Student: The target is HoxI, a cyclic nucleotide-binding protein and hydrogenase accessory protein from Pseudomonadota.

Target sequence: MDSLEEILGRHPFFAGFEAGHGRLVAGCARNLRFAAGQYLFREGDPADEFFLIRHGKVALELVEPGRPPVVFATLGAGEIVGASWLLPPYRWRLAARAVEPTRAIGIDAACLRGKCEADHHLGYEMMKRFLPILVERLQATRLQLLDVYGKH

Starting minibinder: DDFDDFFNSEDFNLDDDSFTPKEKRKIVSRLLEMYDKLKKNPKDDPEDGIKVLKKMIKLIFKLVDF

Tutor: Every structure and effect on binding here is a computed prediction, not a measurement.

Student: I'm tempted to drop the binder mutation G49->Y from the panel. Would that mean missing a better binder?

Tutor: No, drop it; predicted binding falls sharply. G49, in the binder's third helix, only grazes target Y124. With tyrosine there, no reliable placement of the binder emerges. A large ring may not fit where glycine sat, but that is an inference. The starting design remains our template, the best so far.

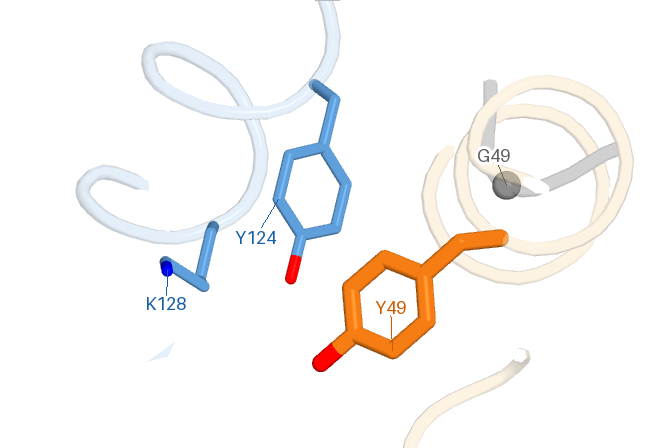
G49->Y near target Y124 and K128, with the old side chain gray, the new one orange and target residues blue. Each close-up shows one of several predicted models, with close polar atoms joined by dashes; the description keeps to bonds found in a majority of the models.

Student: Is the candidate with L38->E, K43->E and F66->W worse at binding than the template?

Tutor: Yes, it is predicted to be worse. In the binder's second helix, E38 hydrogen-bonds to target Y124, which leucine only brushed. Loop residue E43 keeps its backbone hydrogen bond to that tyrosine and also rests against it. At the binder's tail, W66 trades target R93 for L134 and R137. Binder L53 loses target L131, so the new polar contact may come at the cost of hydrophobic packing. No single mutation can be blamed.

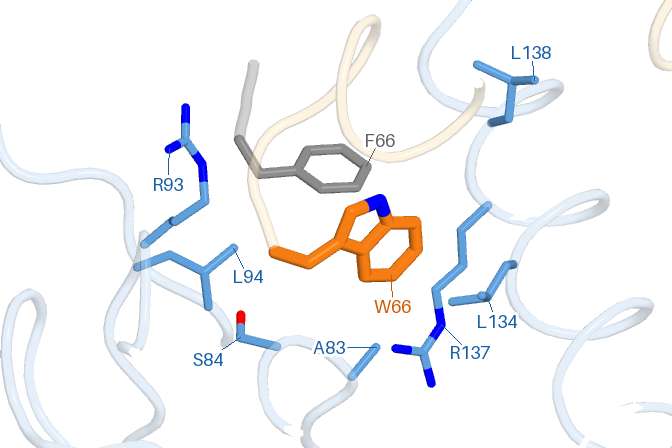
F66->W, with the old binder laid onto the new pose, near target R93, L134 and R137.

Student: Weaker or stronger: the binder with G49->S, K58->H and F66->Y?

Tutor: Neither, by prediction, so the template stays. S49 settles against target Y124, suggesting that a small side chain fits there. H58 has less contact with target L87 than lysine did, and Y66 leaves target R93 without finding a steady partner. Elsewhere, binder Y35 gains a hydrogen bond to the backbone of target K128, while binder K43 loses its bond to target Y124. The gains and losses may cancel.

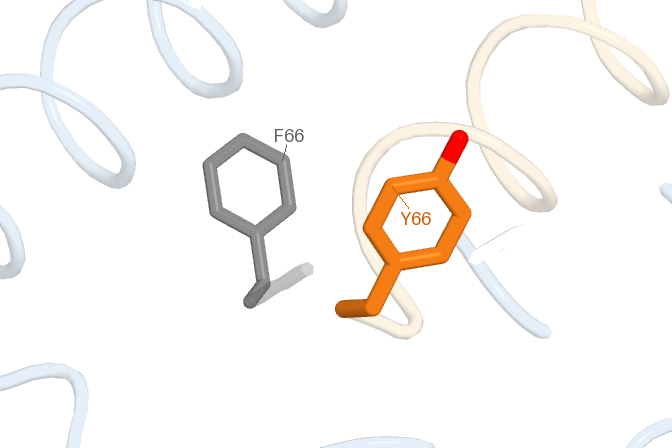
F66->Y, with the old binder laid onto the new pose and no target residue close enough to draw.

Student: Up, down or flat: how do I50->K, V52->G and K58->D affect binding?

Tutor: Far down, in the prediction. K50 keeps isoleucine's contacts with target H120, G123 and Y124, adding a salt bridge to E117 and hydrogen bonds to H120 and the C116 backbone. D58 still meets target L87, and position 52 has no steady contact either way. However, binder E47 loses its hydrogen bond to target H120, and binder L53 loses target L131. Burying part of a lysine may be costly, and glycine may loosen the third helix.

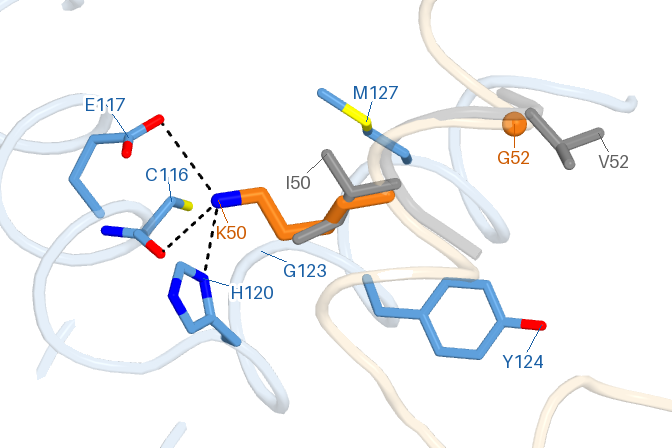
I50->K and V52->G, with target C116, E117, H120, G123 and Y124.

Student: Would I miss a better binder by dropping L38->I, L63->G and V64->A?

Tutor: No, the computed binding declines. Binder L63 and V64, where the third helix runs into the tail, both lean on target L138, and V64 also reaches T141. Glycine and alanine hardly reach that leucine. I38 gives up faint contacts with target Y124 and L131, while binder L53 and F61 lose target L131 and L134, respectively. Thinner hydrophobic coverage is a plausible cause.

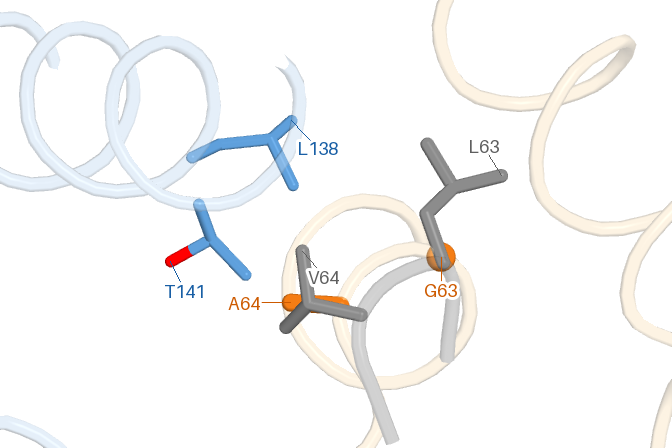
V64->A and L63->G beside target L138 and T141.

Student: Does the candidate with G49->A, I57->M and L63->A bind worse than the template?

Tutor: Yes, far worse by prediction, and its position on the target is too uncertain to describe. In the template, I57 sits mid-helix among target L86, L87, M127 and L134, while L63 covers target L138 and G49 skims target Y124. Methionine may suit that hydrophobic hollow poorly, or shortening L63 may matter. Crowding at 49 is less persuasive, since serine was accommodated.

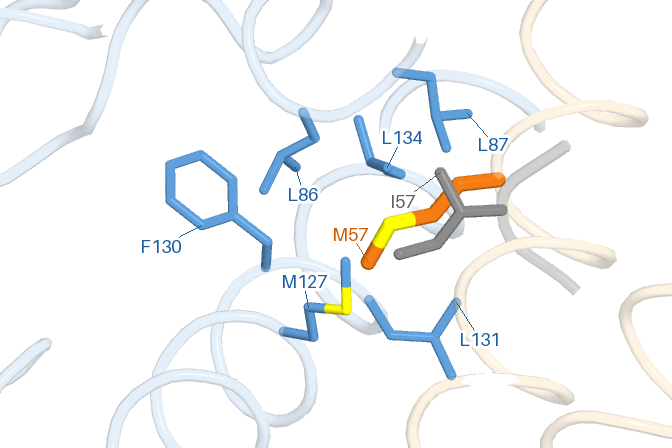
I57->M among target L86, L87, M127, F130, L131 and L134.

Student: Is the binder weaker or stronger with K54->R?

Tutor: Neither; predicted binding is about the same. K54 lies along the third helix against target L87 and M127. Arginine keeps only the methionine contact, which binder I50 now shares. Both side chains offer a long hydrocarbon stem with a positive tip, which may make them interchangeable here. The template keeps lysine.

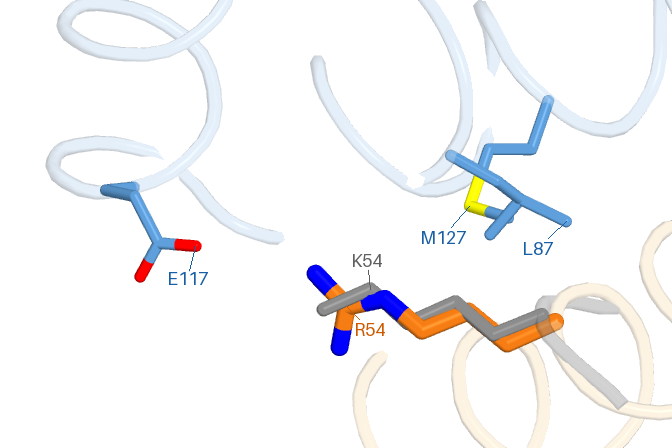
K54->R with target L87, E117 and M127.

Student: Up, down or flat for L53->H?

Tutor: Up, in the prediction, and this becomes the template. Histidine, in the third helix, meets the same target residues as leucine: Y124, M127, K128 and L131. Binder I60 also gains target V135. A compact, polar ring may suit a site mixing hydrophobic groups with a hydroxyl and a charge, though the nearly unchanged contacts don't establish why it helps.

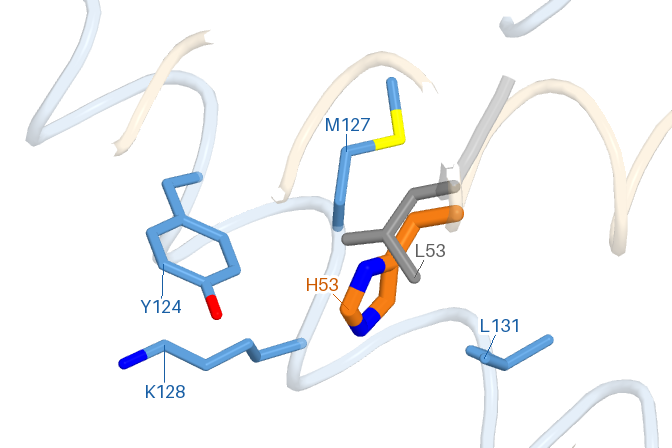
L53->H among target Y124, M127, K128 and L131.

Student: I'm tempted to drop I50->L, I60->V and F66->H. Would I lose a better binder?

Tutor: No, it is expected to bind about the same. L50 preserves the contacts with target H120, G123 and Y124. V60 keeps target L134 and L138 but loses V135, while binder I57 picks up target L131. F66 touches target R137 in this template, whereas H66 just brushes R93. Binder F61 also loses its backbone hydrogen bond to target R93. Conservative hydrophobic swaps seem tolerable, but we keep the template.

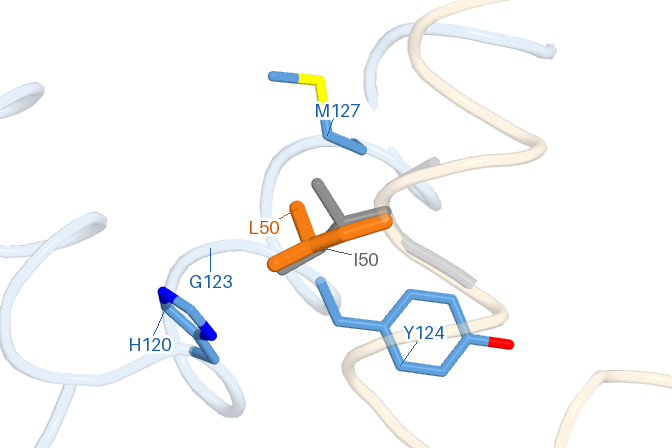
I50->L beside target H120, G123, Y124 and M127.

Student: Is the candidate with R25->W, V28->W and H53->Y worse than the template?

Tutor: Yes, it is modelled as much worse. In the second helix, W25 moves from target K151 to L146 and Y149, and W28 extends beyond target L138 to T141, R142 and L145. Y53 keeps all of histidine's partners. The contacts don't explain the decline. These larger rings might strain the fit, but we can't separate their effects.

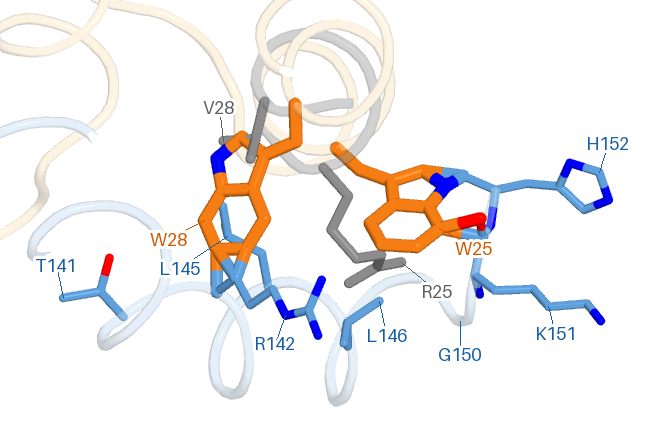
R25->W and V28->W near target T141, R142, L145, L146 and K151.

Student: Weaker or stronger with Y35->W, P46->L and L63->M?

Tutor: Neither, as computed, so these aren't kept. W35, in the second helix, covers target L131, P132 and V135 just as tyrosine did. L46, at the start of the third helix, retains proline's partners, target H120, H121 and Y124. M63 makes only slight contact with target L138. The first two sites appear to accept different shapes, and looser contact at 63 is tolerated in this combination.

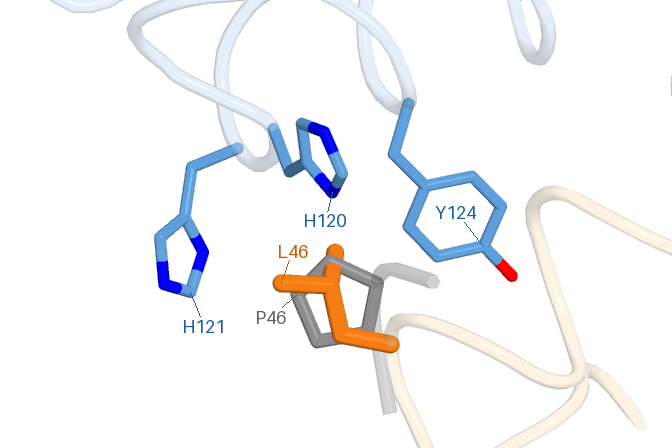
P46->L against target H120, H121 and Y124.

Student: Does Y35->H send binding up, down or leave it flat?

Tutor: Flat, by prediction. The smaller ring still lies against target L131, P132 and V135, although binder H53 loses target Y124. That suggests the patch accepts a ring without needing tyrosine's hydroxyl. Y35 stays in the template.

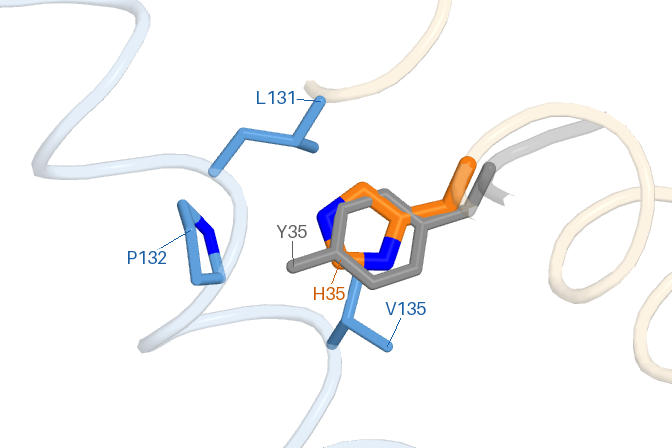
Y35->H against target L131, P132 and V135.

Student: Suppose I drop I60->V, tried by itself. Am I missing a better binder?

Tutor: No, its predicted binding is about level, and I60 stays. Valine is one carbon shorter and again loses target V135 while holding L134 and L138. Binder I57 gains target L131, which may compensate. Either branched hydrophobic residue seems to serve on this turn of the helix.

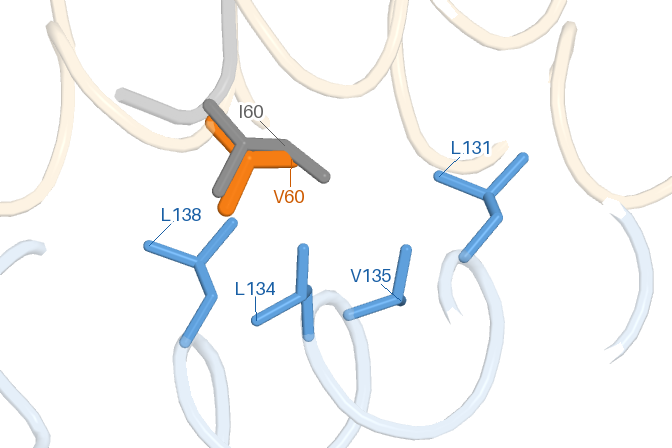
I60->V among target L131, L134, V135 and L138.

Student: Is the candidate with D16->S, D65->P and F66->Q worse than the template?

Tutor: No, it is predicted to be better, and it becomes the template. Loop position 16 has no steady target contact before or after. P65 exchanges a salt bridge with target R93 for packing against L62, R93 and L94. Q66 leaves target R137, touches L134, and makes backbone hydrogen bonds with S84 and R93, the latter main chain to main chain. Binder I60 loses target L138. Proline may stiffen the tail in a shape suited to those bonds, though no mutation is isolated.

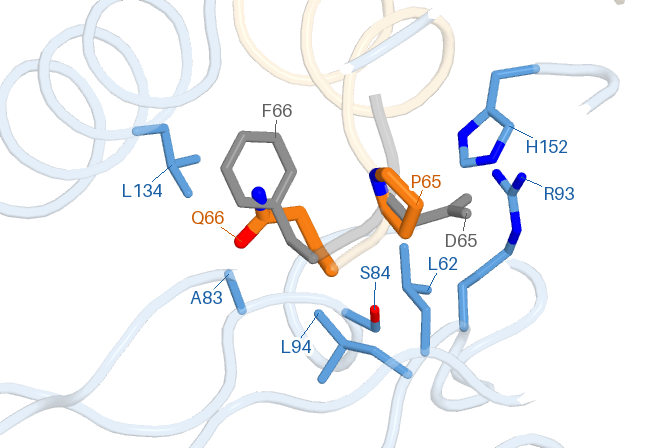
F66->Q and D65->P near target L62, S84, R93, L94 and L134.

Student: Weaker or stronger: the binder with K24->E, L31->S and E47->L?

Tutor: Weaker, in the prediction. In the second helix, E24 loses lysine's contact with target L146, and S31 loses leucine's light touch on target V135 and L138. L47, in the third helix, still meets target H120, but its side chain cannot hydrogen-bond as glutamate did. Binder I60 regains target L138, apparently without making up for these losses.

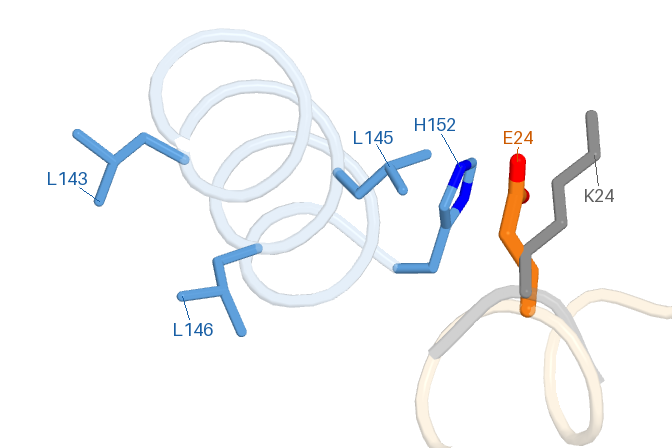
K24->E near target L143, L145, L146 and H152.

Student: Up, down or flat for Y35->H on the current template?

Tutor: The prediction is flat again, so tyrosine stays. Histidine retains target L131, P132 and V135. Elsewhere, binder K24 gains a salt bridge to target D147, and binder V64 and P65 reach target T141 and L146, respectively. Those additions bring no clear computed benefit.

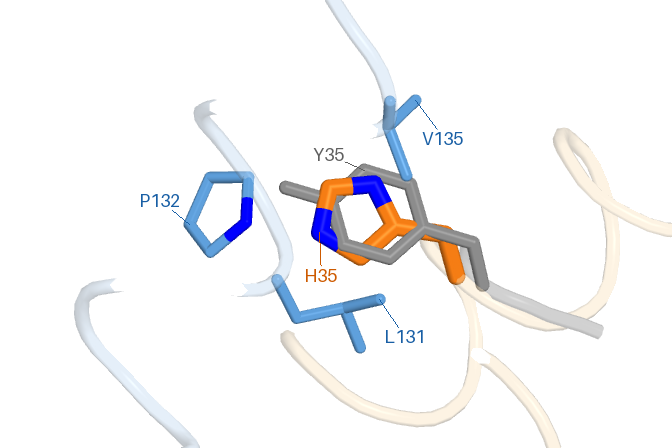
Y35->H on the updated template, beside target L131, P132 and V135.

Student: I'm tempted to drop Y35->R, K54->L and I60->Y. Would that cost me a better binder?

Tutor: No, predicted binding drops steeply. R35 keeps target V135 but loses L131 and P132, and L54 keeps target M127 but loses L87. Y60 holds target L134 and swaps V135 for L138, which binder V64 loses. A charged chain may cover the hydrophobic patch less well than a ring, and Y60 may crowd its neighbor. Either could contribute.

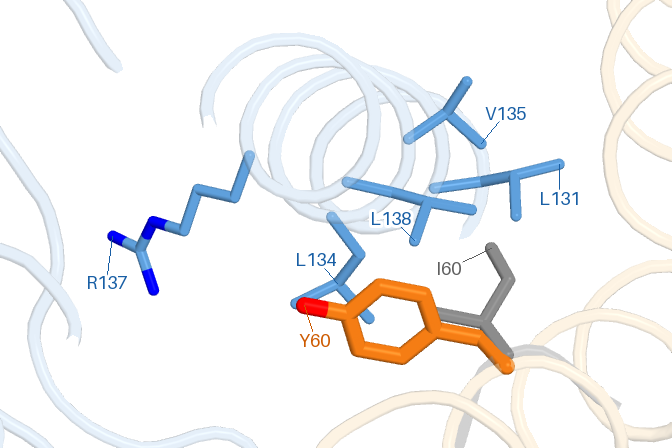
I60->Y among target L131, L134, V135, R137 and L138.

Student: Which design comes out best overall?

Tutor: The one carrying L53->H, D16->S, D65->P and F66->Q. It has a confidently modelled interface and is predicted to bind better than the start.

Final sequence: DDFDDFFNSEDFNLDSDSFTPKEKRKIVSRLLEMYDKLKKNPKDDPEDGIKVHKKMIKLIFKLVPQ

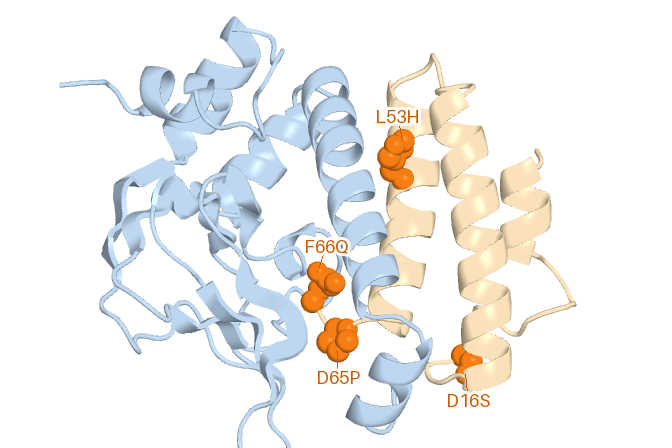
The final complex, with the target pale blue, the binder pale orange and side chains that differ from the start as orange spheres.

Student: What does this target want from a binder?

Tutor: The predictions favor a largely hydrophobic third helix, with binder I50, I57, I60 and F61 covering target Y124, L86, L87, L134 and V135, and binder L63 and V64 covering target L138. Leucine at 50 and valine at 60 are tolerated. Histidine at 53 is the only gain traced to a single mutation.

They also favor a ring at binder 35 over target L131, P132 and V135, and the P65 and Q66 tail anchored near target S84 and R93. Glutamate at 47 supplies a hydrogen bond to target H120, and either lysine or arginine serves at 54.

Avoid tyrosine at 49. With less certainty, because the mutations came in groups, avoid charges at 35 and 50, glycine within the third helix, larger rings at 25, 28, 53 and 60, and shrinking 63 and 64. Extra contacts alone are no guarantee of better predicted binding.